Engineer: What is the target, and where is the site?

Analyst: It is a bacterial DUF721 domain-containing protein, or possibly one domain of it. The site is mostly helical and mixes hydrophobic side chains with polar and charged ones.

Engineer: Here is the target sequence: MKHFSELISKFLQKQGLNKEAYASLILEKTRIILSDHFGDEVFQFCTVKKYQNKKVFISTTSSSWKQTLHSHSSSFLLLIQSEFPKEKIKEIIVH

The starting design is an 85-residue minibinder: SKKQKKMVSIIDDLIEMLEILAGKLPKSKKKSLRKIKKQKKKLRKLKKKVKAGKDPKIAYKMAMKLLTKSILLMMDIWKEIKALN

Folding the sequences together gives this model.
Amino acid sequence: MKHFSELISKFLQKQGLNKEAYASLILEKTRIILSDHFGDEVFQFCTVKKYQNKKVFISTTSSSWKQTLHSHSSSFLLLIQSEFPKEKIKEIIVH
Amino acid sequence: SKKQKKMVSIIDDLIEMLEILAGKLPKSKKKSLRKIKKQKKKLRKLKKKVKAGKDPKIAYKMAMKLLTKSILLMMDIWKEIKALN
């Protein structure tokens, strides 16, 4: 090995969890990034919905939050990409 | 059941990996060690619920949530260990 990151990857392969685990990790990391930047209040108006086709989907019913999330999406994307470089995450989509 | 045994295996592996990381942290990293201790406690509590066989669909959803949180914690702790060189 034997770096610890390989240990995590081998654990996920052993348990057959690769796809589900990485999607769940990406979504939870996205929630952490949002909470760190805006505080937990962001989740009163925004929902991290899904990770599909290398895209993270965030929904909101607030036009002001939509603009805010859109203006920060590039920086948040870079943070997510730095945590999961092998996943080649493409973009954040704000609805 | 087969699904029950699988969830127990996942939980046991997560606890073991957390113990490995705790052993690599200096004792001065009290906040990180406390986070590991609390996460292991949650995993052990869930393991008891899984073995009891009560509400298996709820137990599976809780297990997947704790799996995600455990791996994210391990990734953060590993970064901390690497920064110490």

How do they meet?

Analyst: Every structure and binding effect here is computed, and none is measured. The binder's first helix lies against target Phe4, Leu7, Ile8, Phe11, Gln15 and Leu17. Its third helix shares several of these and extends to target Ser24, Leu25, Glu28 and Glu83.

Engineer: Taking that binder as the parent sequence, what does I10R+K69D do?

Analyst: Predicted affinity falls sharply. In the parent, binder Ile10 rests against target Gln15 and Leu17, and binder Lys69 forms a salt bridge with target Glu28. The mutant has no reliable placement. Burying arginine could be costly, as could facing glutamate with aspartate.

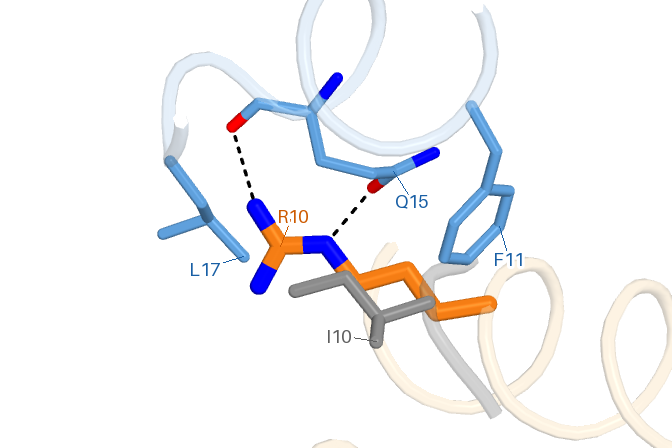
I10R near target Phe11, Gln15 and Leu17, with the old side chain gray, the new one orange and target residues blue. These views use one predicted model apiece and draw its polar contacts as dashes; a bond that most other predictions lack is treated as absent in the text.

Engineer: What about L21F+T68N?

Analyst: Again, predicted affinity falls a long way. Binder Leu21 touches target Phe4, while binder Thr68 hydrogen-bonds to target Ser24 and nestles against Leu25 and Glu28. The mutant's position is uncertain, but phenylalanine may crowd its neighbours, and asparagine lacks threonine's methyl group for packing.

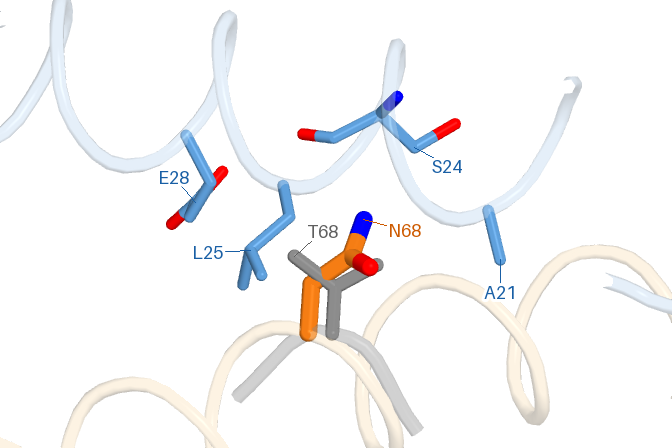
T68N with target Ala21, Ser24, Leu25 and Glu28.

Engineer: And L67W+D76Y?

Analyst: Predicted affinity falls. Binder Leu67 leans on target Phe11, whereas binder Asp76 has no consistent partner. Tryptophan might be too bulky here, though without a trustworthy arrangement for the mutant, that is conjecture.

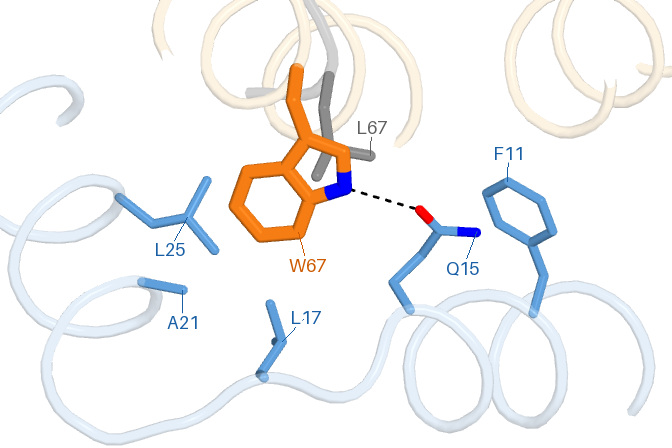
L67W with target Phe11, Gln15, Leu17, Ala21 and Leu25.

Engineer: How does I10L+L14I fare?

Analyst: It brings a steep fall in predicted affinity, and no dependable binding mode. Binder Ile10 normally meets target Gln15 and Leu17, and binder Leu14 meets target Phe11. Both swaps preserve size and hydrophobicity but move a branch point, which suggests that shape matters.

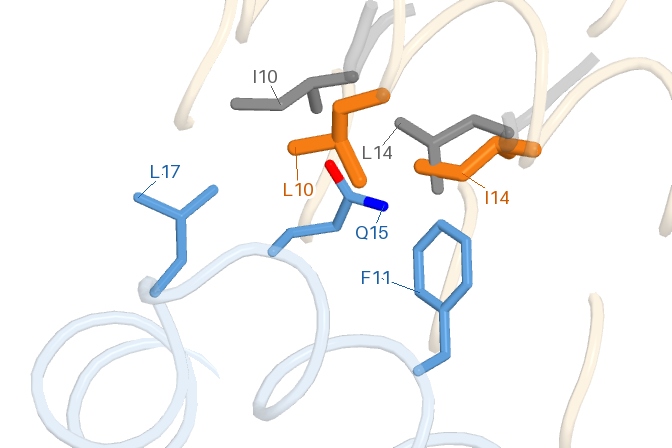
I10L and L14I with target Phe11, Gln15 and Leu17.

Engineer: What happens with L67I+L72V?

Analyst: Predicted affinity falls, and the mutant cannot be placed with confidence. In the parent, binder Leu67 contacts target Phe11, and binder Leu72 contacts target Leu25 and Glu28. Both replacements branch close to the backbone, which suits helices less well, and valine may not reach far enough.

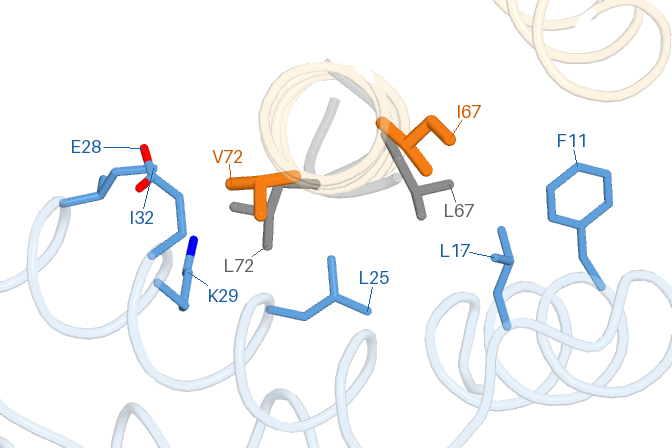
L72V and L67I with target Phe11, Leu17, Leu25, Glu28, Lys29 and Ile32.

Engineer: What does D13G+Y60W give?

Analyst: Predicted affinity rises, so this mutant becomes the parent sequence. Binder Trp60 reaches target Leu17, where tyrosine had no lasting contact. Binder Gly13 only grazes target Phe11, giving up aspartate's salt bridge to target Lys14 and hydrogen bond to Gln15. Elsewhere, binder Leu67 shifts from target Phe11 to Leu12, binder Met17 gains target Phe4, and binder Met74 gains target Ile8. Broader hydrophobic packing may outweigh the polar losses, but neither swap can be credited alone.

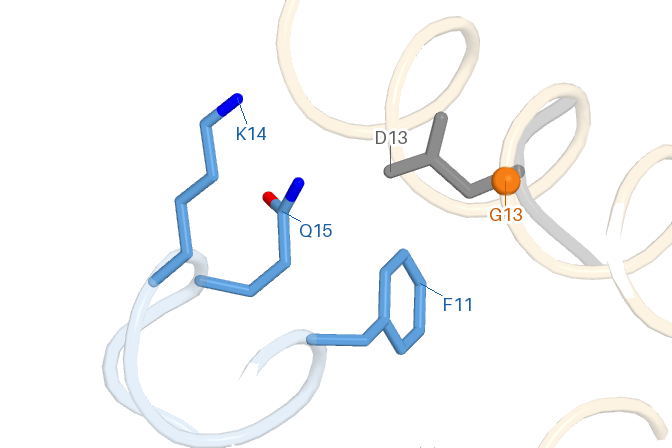
D13G with target Phe11, Lys14 and Gln15.

Engineer: What about S9Y+I10L?

Analyst: Predicted affinity falls heavily. Binder Tyr9 merely brushes target Phe11 and Gln15, losing serine's hydrogen bond to the latter. Binder Leu10 keeps target Leu17 but trades Gln15 for Phe11, and binder Met75 loses target Phe84. Both mutants carrying Leu10 do poorly, hinting that isoleucine fits better, although each includes another swap.

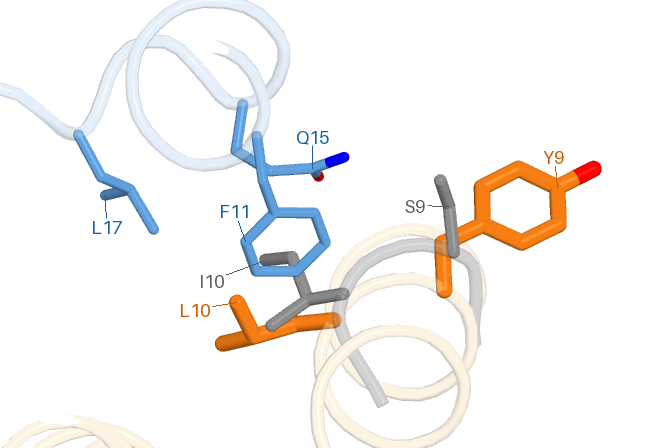
I10L and S9Y with target Phe11, Gln15 and Leu17.

Engineer: And L14G+L21Y?

Analyst: The fall in predicted affinity is large, with no credible placement. Glycine removes the side chain that binder Leu14 sets against target Phe11, and may loosen the helix. Tyrosine puts a larger, more polar group where binder Leu21 meets target Phe4.

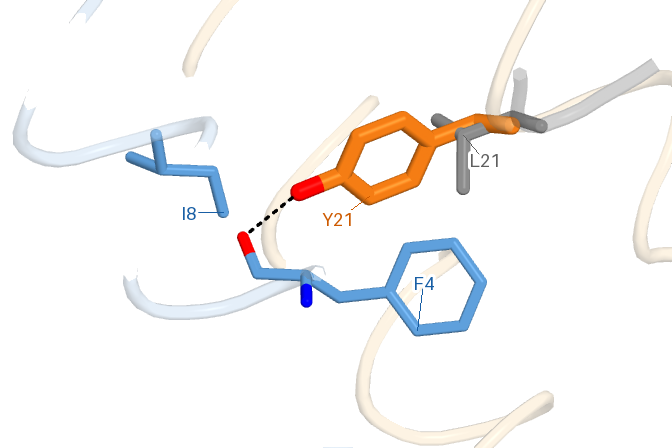
L21Y with target Phe4 and Ile8.

Engineer: How does M17Q+L21I+I71V compare?

Analyst: Predicted affinity falls far below the parent's. Binder Met17 spans target Phe4, Leu7, Ile8 and Phe11, whereas polar glutamine holds none of them steadily. Binder Ile21 keeps only a glancing contact with target Phe4. The shorter binder Val71 retains target Ile8 and Leu25 but loses Leu12. Together the swaps appear to thin out the hydrophobic core.

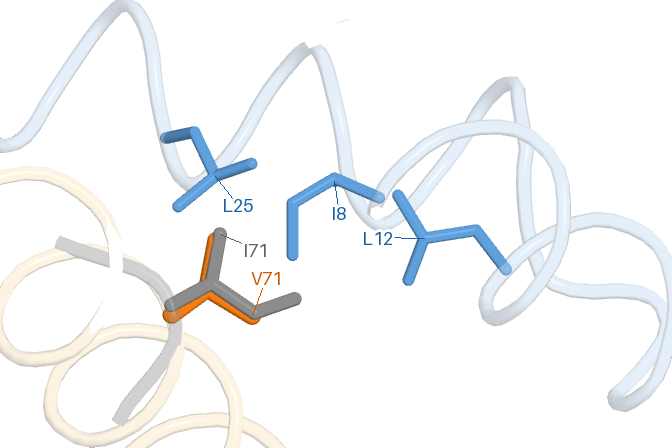
I71V with target Ile8, Leu12 and Leu25.

Engineer: What does K6R+M64F+K69M do?

Analyst: Predicted affinity rises, and these swaps carry forward. Binder Arg6 keeps lysine's hydrogen bond to the backbone of target Gln15. Binder Phe64 lies across target Glu20, Ala21 and Ser24, where methionine touched Leu17. Binder Lys69 no longer has a steady salt bridge in the parent, and its replacement methionine settles against target Glu28. The added coverage is a plausible cause, since even charged residues offer carbon surfaces to pack against.

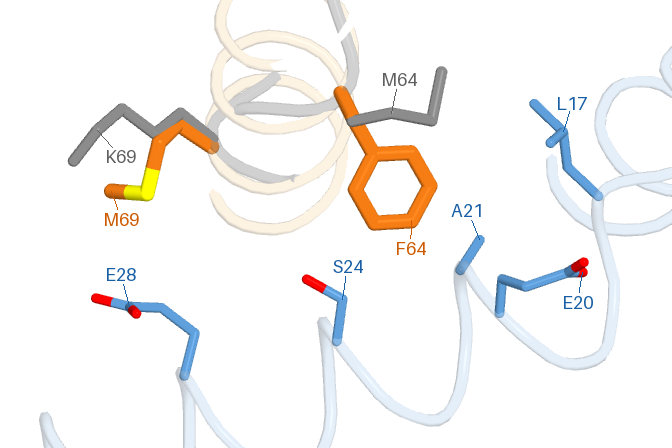
M64F and K69M with target Leu17, Glu20, Ala21, Ser24 and Glu28.

Engineer: And R6K+M75W?

Analyst: Predicted affinity falls markedly. Binder Lys6 preserves the backbone hydrogen bond to target Gln15. Binder Trp75 keeps methionine's contact with target Phe84 and adds Ile8 and Leu25, but binder Met17 loses target Ile8. The big ring may disturb existing packing, so extra contacts need not mean a better fit.

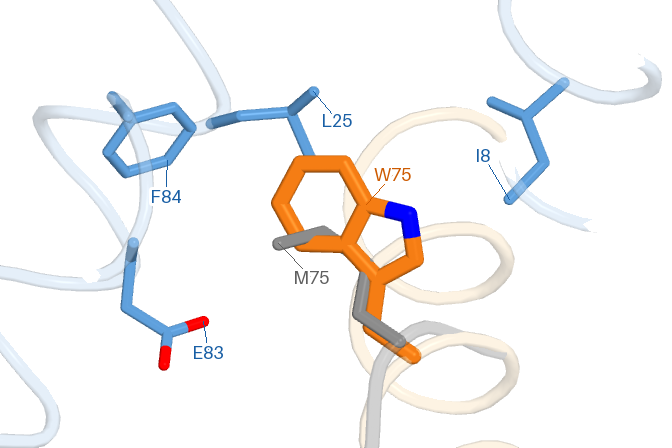
M75W with target Ile8, Leu25, Glu83 and Phe84.

Engineer: What comes of S9D+A63L?

Analyst: A rise in predicted affinity makes this the new parent sequence. Binder Asp9 only skims target Phe11 and Gln15, dropping serine's hydrogen bond to Gln15. Neither alanine nor leucine at binder position 63 consistently touches the target, and binder Ile10 loses target Leu17. These contacts do not explain the gain.

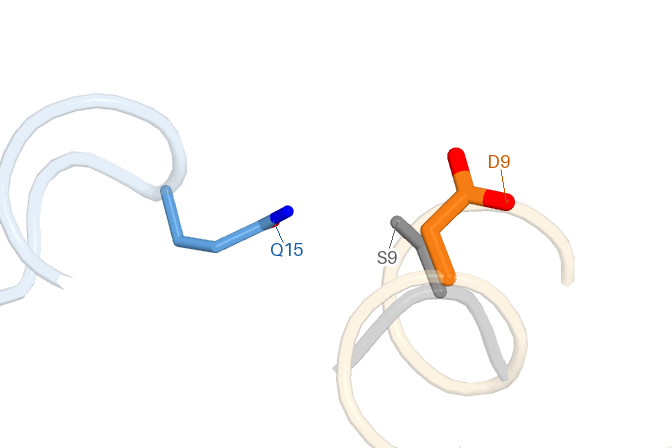
S9D with target Gln15.

Engineer: What about I20M+W60Y+F64M?

Analyst: Here predicted affinity falls. Binder Met20 meets target Leu7 instead of isoleucine's partner, Phe4. Binder Tyr60 has little of tryptophan's hold on target Leu17, and binder Met64 contacts target Leu17 and Glu20 but leaves Ala21 and Ser24. Binder Met17 and Met74 also lose target Ile8. This is consistent with Trp60 and Phe64 helping the binder, though the swap at position 20 clouds the comparison.

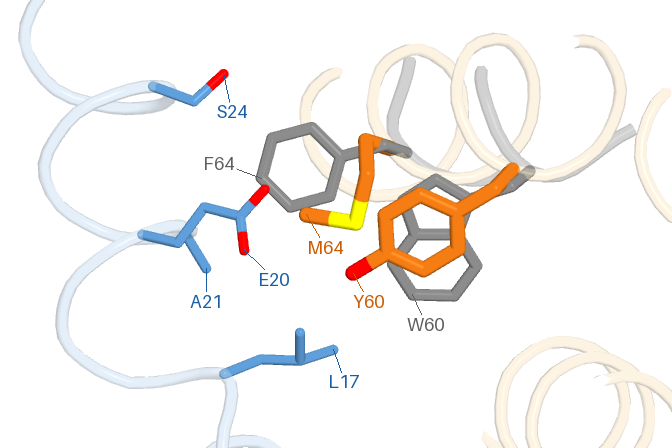
F64M and W60Y with target Leu17, Glu20, Ala21 and Ser24.

Engineer: How does I20Y+L21M+L72F fare?

Analyst: Predicted affinity falls steeply. Binder Tyr20 leaves target Phe4 and hardly reaches His3, while binder Met21 stays on target Phe4. Binder Phe72 keeps target Leu25 but exchanges Glu28 for Lys29 and Ile32. Binder Met69 loses target Glu28 as well, and binder Met75 loses target Phe84. The larger rings may push the helices out of their preferred fit.

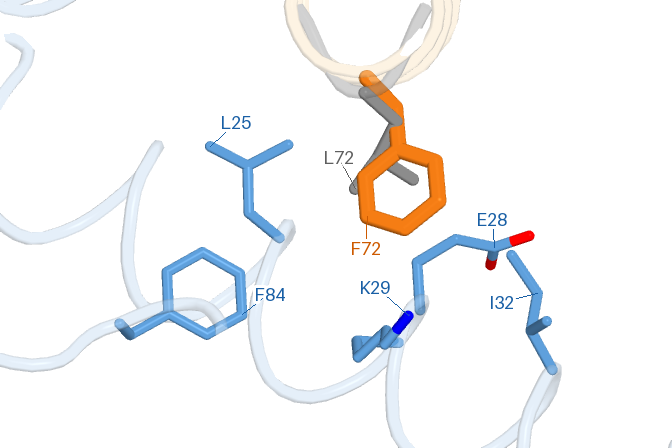
L72F with target Leu25, Glu28, Lys29, Ile32 and Phe84.

Engineer: And R6Y+I71E+M75F?

Analyst: There is a large fall in predicted affinity, and the binding geometry becomes uncertain. In the parent, binder Arg6 bonds to the backbone of target Gln15, binder Met75 touches target Glu83 and Phe84, and binder Ile71 sits among target Ile8, Leu12 and Leu25. A charge in that oily pocket is the likeliest problem, although the other swaps could contribute.

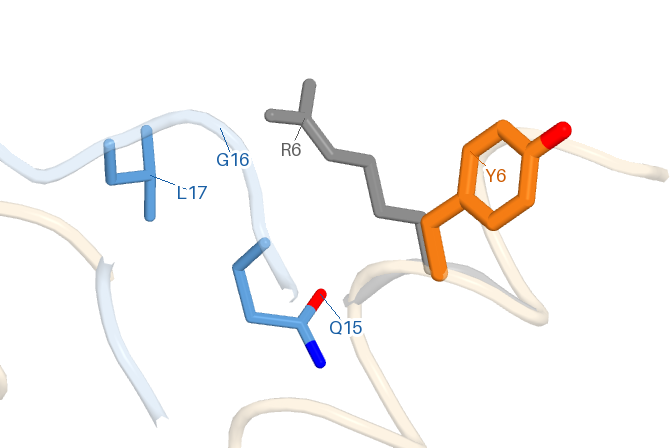
R6Y, with the mutant laid onto the parent's pose, beside target Gln15, Gly16 and Leu17.

Engineer: What does R6H+I10A do?

Analyst: Predicted affinity falls substantially. Binder His6 keeps the backbone hydrogen bond to target Gln15 and adds another bond and packing with that residue. Binder Ala10 still touches target Gln15 but loses Phe11, and binder Met17 loses target Ile8. The extra polar contact apparently cannot make up for reduced hydrophobic packing.

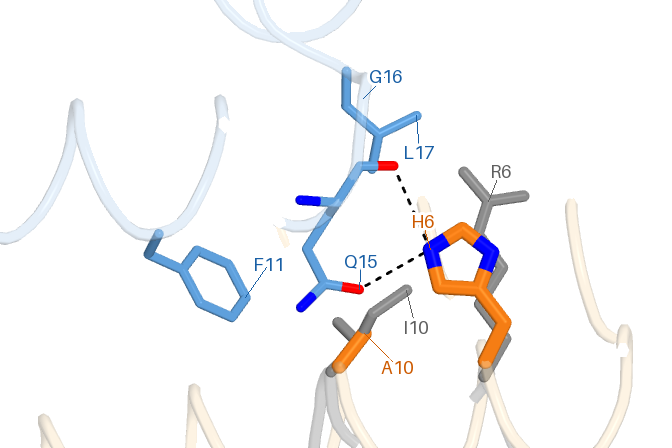
R6H and I10A with target Phe11, Gln15, Gly16 and Leu17.

Engineer: Which design comes out best overall?

Analyst: The one carrying K6R+S9D+D13G+Y60W+A63L+M64F+K69M. Its predicted affinity is far above the starting design's, and its interface is modelled with confidence.

Its sequence is: SKKQKRMVDIIDGLIEMLEILAGKLPKSKKKSLRKIKKQKKKLRKLKKKVKAGKDPKIAWKMLFKLLTMSILLMMDIWKEIKALN

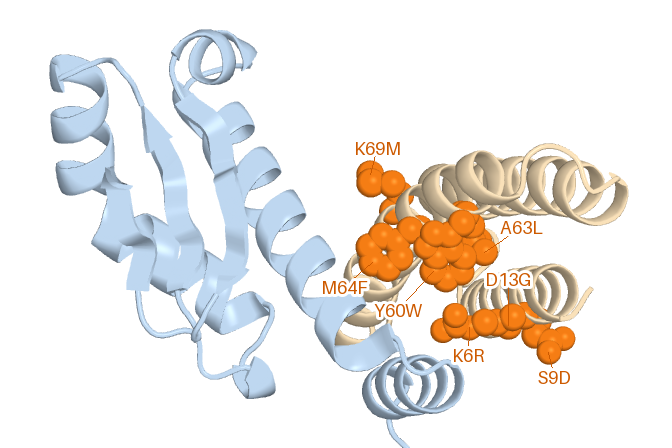
The final complex, with the target pale blue, the binder pale orange and side chains that differ from the start as orange spheres.

Engineer: So what does this target want from a binder?

Analyst: The predictions favor closely fitted hydrophobic side chains over target Phe4, Leu7, Ile8, Phe11, Leu12 and Leu25. The binder's first helix supplies Ile10, Leu14, Met17, Ile20 and Leu21, and its third supplies Leu67, Ile71, Leu72, Met74 and Trp78. Alongside that core, they favor aromatics at binder positions 60 and 64, covering target Leu17 and Glu20, Ala21 and Ser24. Flexible methionines at binder positions 69 and 75 suit target Glu28 and Phe84, respectively.

The favored design also keeps hydrogen bonds from binder Arg6 to target Gln15's backbone and from binder Thr68 to target Ser24, plus a salt bridge from binder Lys79 to target Glu83. The starting polar contacts at binder positions 9 and 13 look dispensable.

Every mutant changes several residues, so individual preferences remain inferences. Still, the predictions argue against polar or charged groups at binder positions 17 and 71, against shrinking or rebranching the core side chains, and against bulky rings at binder positions 20, 21, 67, 72 and 75.